The target was cytochrome c oxidase assembly factor 6 homolog, a small mitochondrial protein. Its site was mostly helical, with a short polar loop and a hydrophobic patch ringed by charged side chains.

Target sequence: MSAPNSKQRQACWGARDELWKCLDLNQDNATTCEKYRKEFEASCPAQWVKYFNKRRDFLKYKEKIEKDGFEPAKEAPKL

Starting antibody Fv: VH: QITLKESGPTLVKPTQTLTLTCTFSGFSVSASGFAASWIRQPPGKALEWLASITYRDFKVYNPSLKSRLTVTKDTSKNQVVLTMTNMDPVDTATYYCARRYNGRFDYWGQGTLVTVSS VL: DIQMTQSPSSLSTSVGDRVTITCRASQDIGNKLAWYQQKPGKAPKLLIYDASKLQSGVASRFSGSGSGTDFTFTISSLQPEDVATYFCQQSLDIETTFGQGTKLEIK

Computed backbone of the complex, before any changes:
């Protein structure tokens, strides 16, 4: 797994942050945040896109368990 | 059923800090998917979005005003609070809180007029 | 930021007339546009979202159309209670912006 250089990392993480801001504000509505998803996918290497999508799924899963006290139906997303 | 009400001072002197509170009824500020915003309207002028906050305490600000704004949430009182520093007469406006839903604002408070003058 | 420009600035028409207000975005916003009604001394009320979808509880005489940069808001038959200022809003960006408004009056 190769890491992006510093400039690529800043652009990729910045685009991720803007996408996550949009999703947080809009109840994870993909259609509302499509512009930010496209920018995120264009700014990040594909491997990092997969990683951050899994990371967000894990954070949402963890939040659900803490709120509902529900047993995990499947494994937590790997990091 | 969902109602919002702004409260705070109606008169502020230049350089002072404004603190406004929005109290939600009929909906919890902790509920999944909660997002609220502060929006102002100078008399006779366009609405201006100031800040938003979510149930996860995620915050976004209008970039032109970011250094002067703080939005926070008080879950025990079911409230959202706006703080705006260094007030100036050009900041005279009606301040609204509103629920943000998929980019739009479907519930609004009545608004509170804040006048900034010596 | 995305600037929203409305036309006309004000409009005076008769009860029963068809009213048309336009909104132009400085950039392509897809269908991410909302319309609001604001009566004097009151908060805005959401009428239309996603350019053409009617908000629950809003009268069917209100409608919207358009995509990209050019949008139209229509009142099919003006009623006395429709005297208000109407605003568009781009809901595409986190940093949402509003049009300057169109004041609607009855002759």
């Amino acid at each position: 797994m190769s890491a992006p250089n510093s400039k690529q990392r800043q652009a990729c993480w910045g685009a991720r942050d803007e996408l996550w801001k949009c999703l947080d504000l809009n109840q994870d509505n993909a259609t509302t945040c499509e512009k930010y998803r496209k920018e995120f996918e264009a700014s990040c290497p594909a491997q990092w896109v997969k990683y951050f999508n899994k990371r967000r799924d894990f954070l949402k899963y963890k939040e659900k368990i803490e709120k509902d006290g529900f047993e995990p139906a499947k494994e937590a997303p790997k990091l | 059923q969902i109602t919002l009400k702004e409260s705070g001072p109606t008169l502020v002197k230049p350089t002072q800090t404004l603190t406004l509170t929005c109290t939600f009824s009929g909906f919890s500020v902790s509920a999944s998917g909660f997002a609220a915003s502060w929006i102002r309207q100078p008399p006779g002028k366009a609405l201006e979005w100031l800040a938003s906050i979510t149930y996860r305490d995620f915050k976004v600000y209008n970039p032109s005003l970011k250094s002067r704004l703080t939005v926070t949430k008080d879950t025990s009182k079911n409230q959202v609070v706006l703080t705006m520093t260094n007030m100036d007469p050009v900041d005279t406006a009606t301040y609204y809180c509103a629920r943000r839903y998929n980019g739009r604002f479907d519930y609004w408070g009545q608004g509170t007029l804040v006048t900034v003058s010596s | 930021d995305i600037q929203m420009t409305q036309s006309p600035s004000s409009l005076s028409t008769s009860v029963g007339d068809r009213v048309t207000i336009t909104c132009r975005a400085s950039q392509d916003i897809g269908n991410k546009l909302a319309w609001y009604q604001q009566k004097p001394g009151k908060a805005p009320k959401l009428l239309i979202y996603d350019a053409s979808k009617l908000q629950s509880g809003v009268a069917s005489r209100f409608s919207g159309s358009g995509s990209g940069t050019d949008f139209t808001f229509t009142i099919s038959s003006l009623q006395p209670e429709d005297v208000a200022t109407y605003f568009c809003q781009q809901s595409l960006d986190i940093e949402t912006t509003f049009g300057q408004g169109t004041k609607l009056e009855i002759k």

Residues are numbered sequentially along each chain, not by an antibody scheme. All structures and outcomes here were computed, and none was measured in an assay.

In the starting model, heavy-chain T54, V60 and R100 and light-chain I94 gathered around target L25. The backbone of CDR-H3 hydrogen-bonded to the target loop at N26 and Q27. Salt bridges joined heavy-chain R56 to target D24 and E63, and light-chain D93 to target K35. Each mutant was made from, and compared with, the best design up to that point, called the incumbent.

Heavy-chain S52M, in CDR-H2, gave a much lower predicted affinity than the starting design. The serine had only grazed target L25, and with methionine the complex could not be modelled reliably. A small residue with little contact may still occupy a tight space, and the longer side chain probably did not fit. The starting design remained the incumbent.

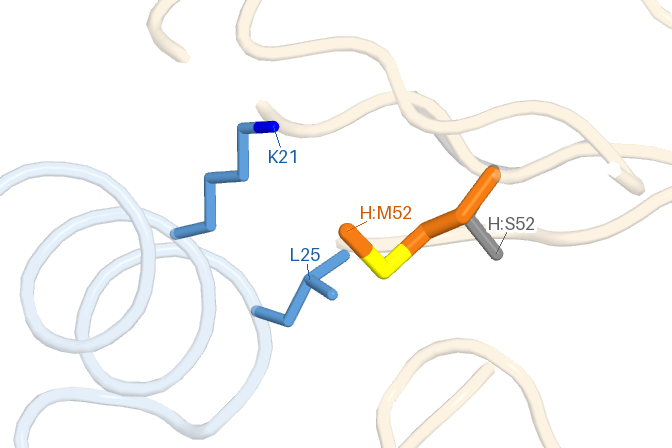
Heavy-chain S52M is overlaid on the incumbent's pose near target K21 and L25, with the old side chain gray, the new one orange and target residues blue. Throughout, dashed lines are the polar contacts of just the one model drawn; the description keeps to bonds found in a majority of the models.

Heavy-chain F58R, also in CDR-H2, was expected to reduce affinity and was not kept. The phenylalanine had rested against target K21 and D24, whereas the mutant had no dependable placement. Arginine might in principle pair with D24, but it would also bring positive charge toward K21, a possible reason for the loss.

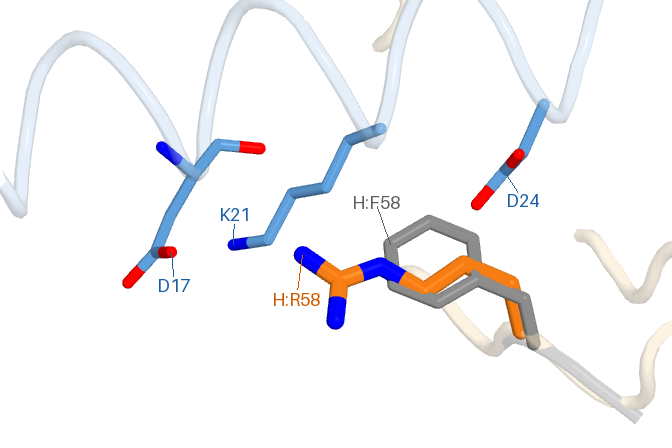
Heavy-chain F58R is overlaid on the incumbent's pose beside target D17, K21 and D24.

Light-chain K32H, in CDR-L1, was predicted to be helpful and became part of the incumbent. The lysine had merely brushed target T31 and T32. Histidine lay against T31 and hydrogen-bonded to target E34, while heavy-chain R100 gained a backbone hydrogen bond to target Q27. A compact ring offering both a flat surface and polar nitrogens seemed to suit this helix better than a flexible cation.

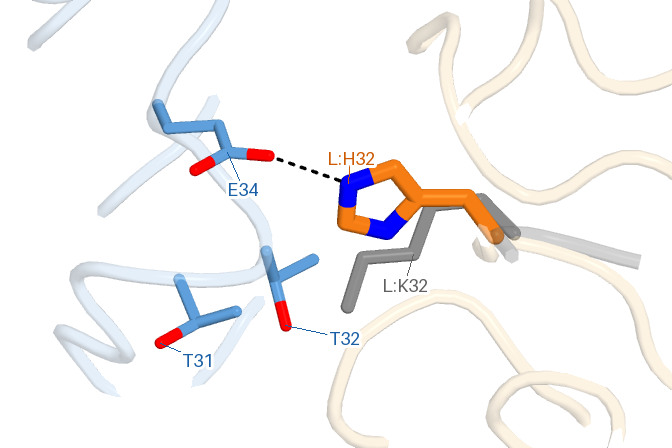
Light-chain K32H is shown with target T31, T32 and E34.

The heavy-chain F58K mutant was expected to be a far weaker binder and was discarded. It gave up the ring that met target K21 and D24, and no trustworthy model showed what replaced those contacts. Together with the arginine result, this suggested that a long, positive side chain was unwelcome beside target K21.

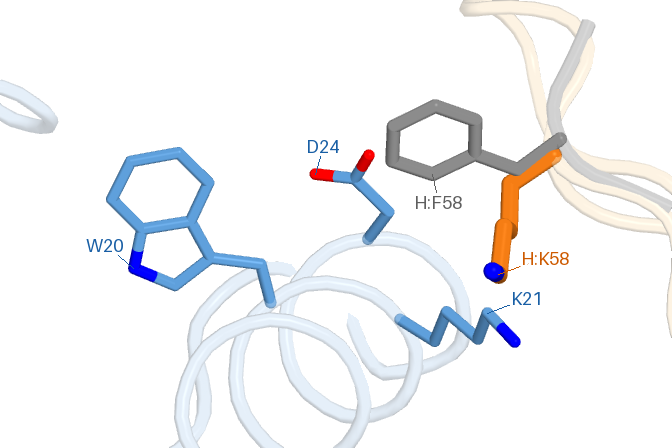
Heavy-chain F58K is overlaid on the incumbent's pose near target W20, K21 and D24.

With heavy-chain G103Y, in CDR-H3, predicted affinity was sharply lower, so glycine stayed. Its backbone had hydrogen-bonded to target N26, and the tyrosine mutant could not be placed with confidence. Glycine allows a close approach and backbone angles that other residues resist, and a bulky ring may have denied the loop either advantage.

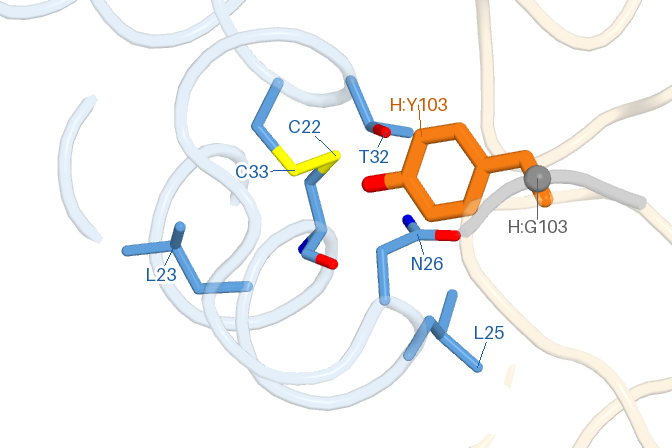
Heavy-chain G103Y is overlaid on the incumbent's pose among target C22, L23, L25, N26, T32 and C33.

Heavy-chain Y101G, in the same loop, was inferior by the score and was dropped. Tyrosine had leaned on target Q27, while glycine scarcely reached target L25 and Q27. Heavy-chain T54 and Y55 picked up contacts, but heavy-chain A35, R56 and F58 lost packing against target L25, E63 and D24, respectively. The rearrangement apparently did not repay the loss of a side chain covering Q27.

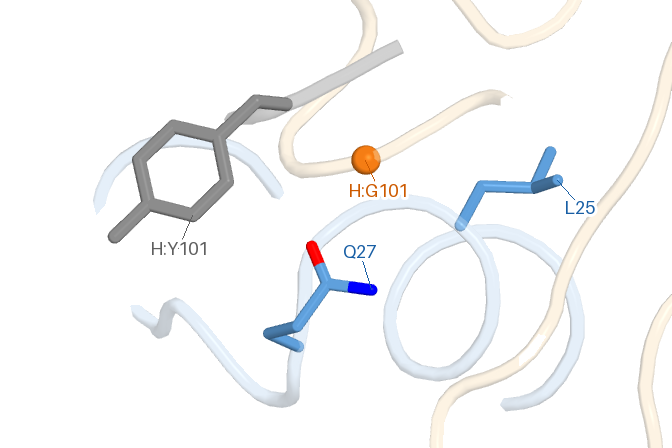
Heavy-chain Y101G is shown with target L25 and Q27.

Heavy-chain R56G, in CDR-H2, left predicted affinity about the same. The arginine had formed salt bridges with target D24 and E63, but it also sat near the target's own R56. Glycine made no lasting contact, and heavy-chain Y55 gained packing and a hydrogen bond with target E63. Relief of charge repulsion and help from this neighbour may have offset the lost bridges. The incumbent kept its arginine.

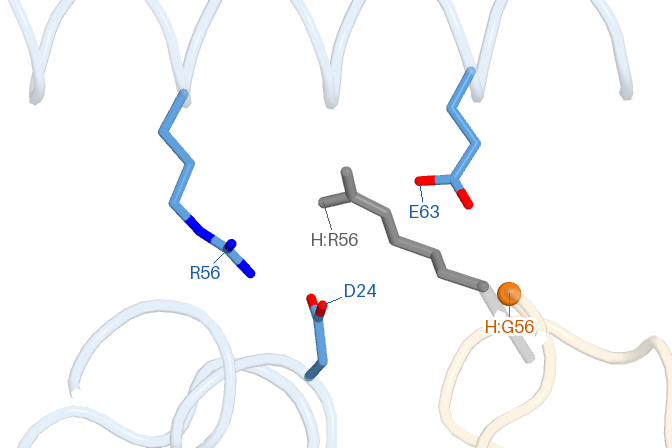
Heavy-chain R56G is shown with target D24, R56 and E63.

Heavy-chain S32R, in CDR-H1, was expected to enhance affinity and was carried forward alongside light-chain K32H. Serine had made no persistent contact, and arginine only skimmed target K64, while heavy-chain F58 lost its packing against target K21. These contacts did not explain the gain.

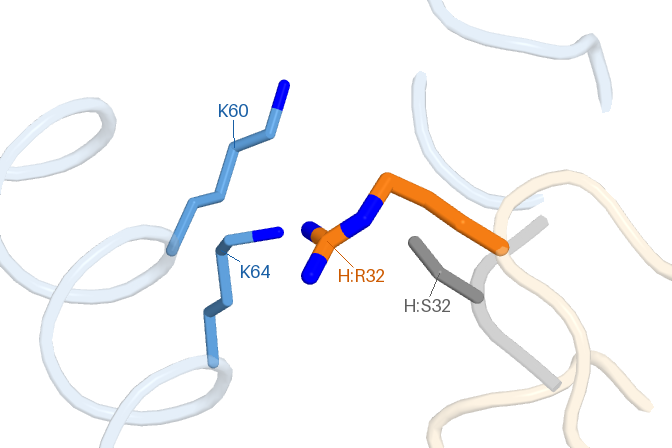
Heavy-chain S32R is shown with target K60 and K64.

Heavy-chain T54S, in CDR-H2, was predicted to be harmless but offered no advantage, so threonine was retained. Threonine had touched both target D24 and L25, and serine kept only the D24 contact. The two residues differ by a methyl group, whose contribution beside L25 appeared dispensable in this background.

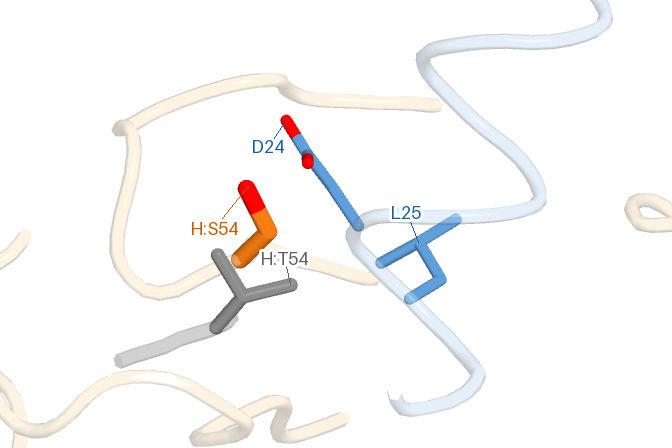
Heavy-chain T54S is shown with target D24 and L25.

Light-chain I94W, in CDR-L3, was predicted to be very harmful and was rejected. Isoleucine had nestled among target K21, C22, L25 and Y36, with a backbone hydrogen bond to Y36. No reliable arrangement emerged for tryptophan, whose double ring was probably too large for this enclosed position.

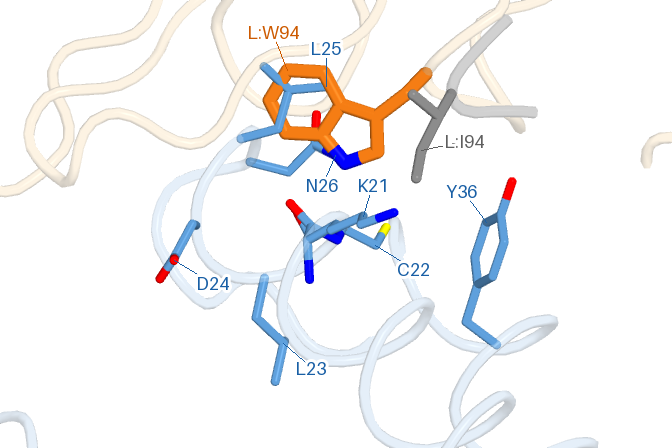
Light-chain I94W is overlaid on the incumbent's pose near target K21 through N26 and Y36.

The heavy-chain R100M mutant, altered in CDR-H3, was far inferior by the score and was set aside. Methionine preserved the backbone hydrogen bond to target Q27 and added packing against target L25, while heavy-chain F58 gained contacts with target W20 and K21. The contacts thus gave no account of the loss. Arginine's charge, or a role in shaping the loop, may have mattered more than extra packing.

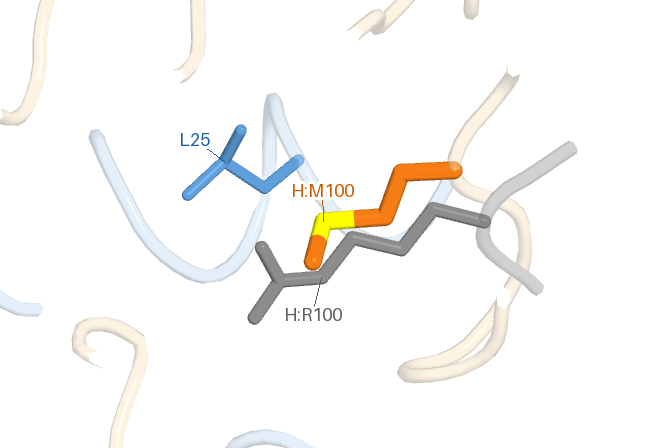
Heavy-chain R100M is shown with target L25.

Light-chain I94L lowered predicted affinity, and isoleucine stayed. Leucine held on to target K21, C22 and Y36, including the backbone hydrogen bond, but lost target L25. Light-chain H32 also lost its packing against target T31. Because leucine and isoleucine are isomers, the result pointed to shape: branching next to the backbone seemed to fill this patch better.

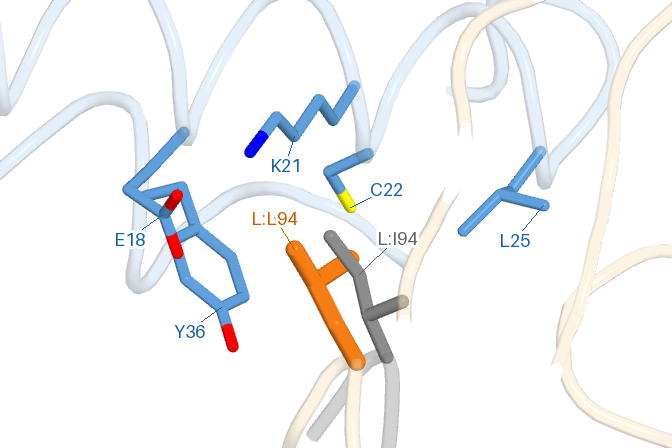
Light-chain I94L is shown with target E18, K21, C22, L25 and Y36.

Heavy-chain Y101R was about level with the incumbent by the score and did not replace it. Arginine lay against target Q27 as tyrosine had, and heavy-chain N102 gained a hydrogen bond to target N29. Set beside the glycine mutant, this suggested that the position needed a side chain long enough to cover Q27, though not necessarily an aromatic one.

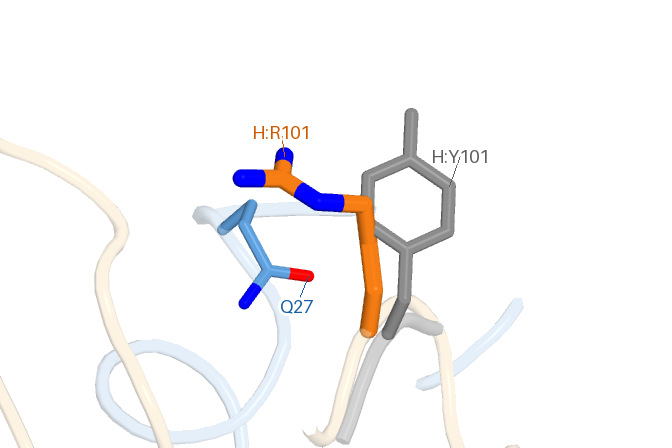
Heavy-chain Y101R is shown with target Q27.

Heavy-chain S52M, now made in the background of light-chain K32H and heavy-chain S32R, was again expected to reduce affinity greatly. Serine still made only glancing contact with target L25, and methionine again yielded no credible complex. The mutations elsewhere had evidently not relieved the presumed crowding, and serine was kept.

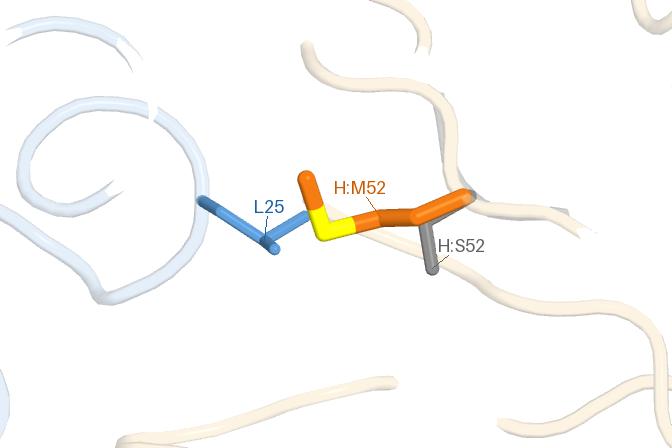
Heavy-chain S52M is overlaid on the incumbent's pose beside target L25.

Heavy-chain T54L was expected to make a much weaker binder and was not adopted. Threonine had fitted against target D24 and L25, but the leucine mutant could not be positioned reliably. Since serine had been tolerated in the same background, the likely problem was added bulk, loss of the hydroxyl beside acidic D24, or both.

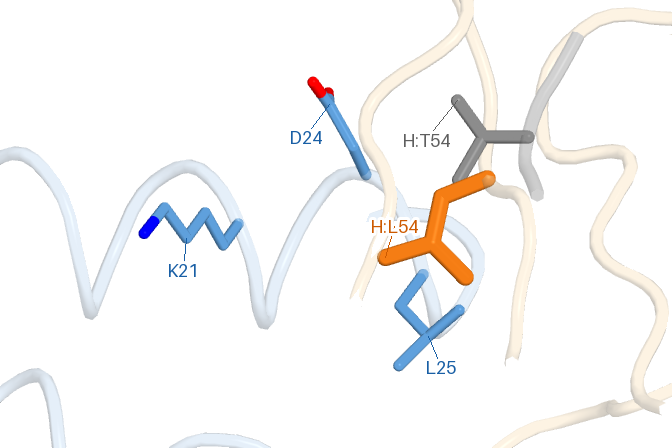
Heavy-chain T54L is overlaid on the incumbent's pose near target K21, D24 and L25.

With heavy-chain F58S, predicted affinity was higher, and the mutant became the incumbent. By this stage the phenylalanine packed only against target D24. Serine maintained that contact and added a hydrogen bond to the same residue. A small, neutral hydroxyl plausibly served the carboxylate better than a hydrophobic ring, without the length and charge that arginine and lysine had brought near target K21.

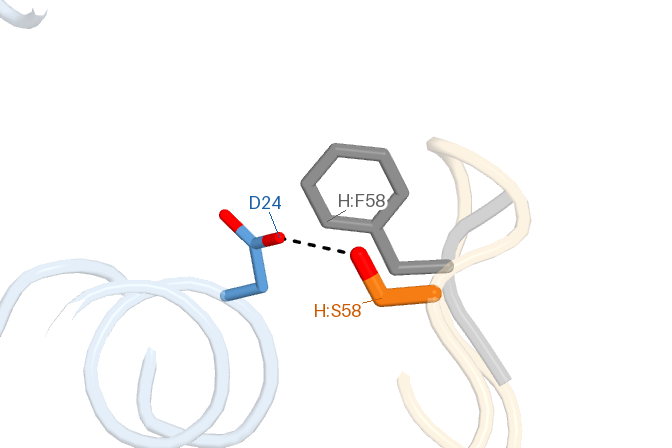
Heavy-chain F58S is shown with target D24.

Heavy-chain T54S, made this time alongside heavy-chain F58S, was predicted to be severely harmful and was not kept. Threonine had still contacted target D24 and L25, while the mutant gave no dependable model. The same mutation had been neutral with phenylalanine at heavy-chain position 58, so its effect depended on that neighbour. Perhaps CDR-H2 could spare either the ring or the methyl group, but not both.

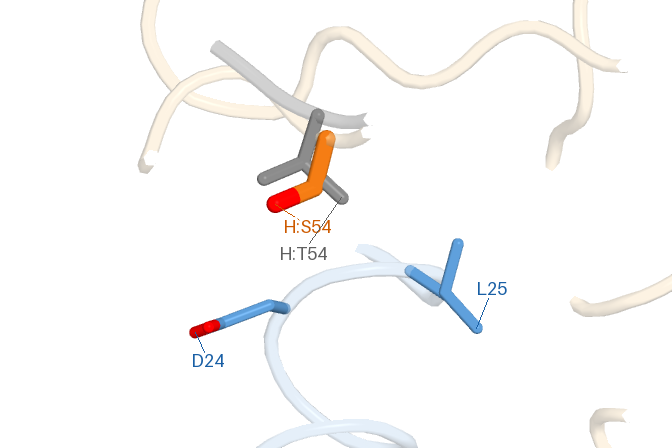
Heavy-chain T54S is overlaid on the incumbent's pose beside target D24 and L25.

The best design overall combined heavy-chain S32R/F58S with light-chain K32H, and its predicted affinity was far higher than that of the start. In its confidently modelled interface, heavy-chain R32 lay against target K64 and formed a salt bridge with target D68. That bridge offered a possible reason for the arginine's value, although it had not appeared when the mutation was introduced.

Final sequence: VH: QITLKESGPTLVKPTQTLTLTCTFSGFSVSARGFAASWIRQPPGKALEWLASITYRDSKVYNPSLKSRLTVTKDTSKNQVVLTMTNMDPVDTATYYCARRYNGRFDYWGQGTLVTVSS VL: DIQMTQSPSSLSTSVGDRVTITCRASQDIGNHLAWYQQKPGKAPKLLIYDASKLQSGVASRFSGSGSGTDFTFTISSLQPEDVATYFCQQSLDIETTFGQGTKLEIK

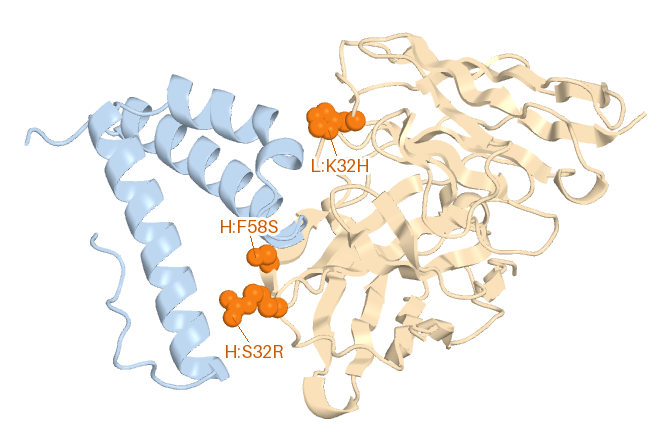
The whole final complex is shown with the target pale blue, the binder pale orange and the side chains that differ from the start as orange spheres.

Against this target, the predictions favored a close fit around target L25 and backbone hydrogen bonds to target N26 and Q27. The fit was best served by isoleucine at light-chain 94, a small serine at heavy-chain 52 and threonine at heavy-chain 54. In CDR-H3, the preferred heavy-chain residues were arginine at 100, a long side chain such as tyrosine or arginine at 101, and glycine at 103.

Around that core, the predictions favored well-matched polar groups: histidine at light-chain 32 for target T31 and E34, serine at heavy-chain 58 for target D24, and arginine at heavy-chain 32 within reach of target D68. Heavy-chain R56 appeared dispensable despite its salt bridges. The changes to avoid were extra bulk at heavy-chain 52, 54 or 103, a larger or differently branched residue at light-chain 94, positive charge at heavy-chain 58, methionine at heavy-chain 100, glycine at heavy-chain 101, and serine at heavy-chain 54 and 58 together.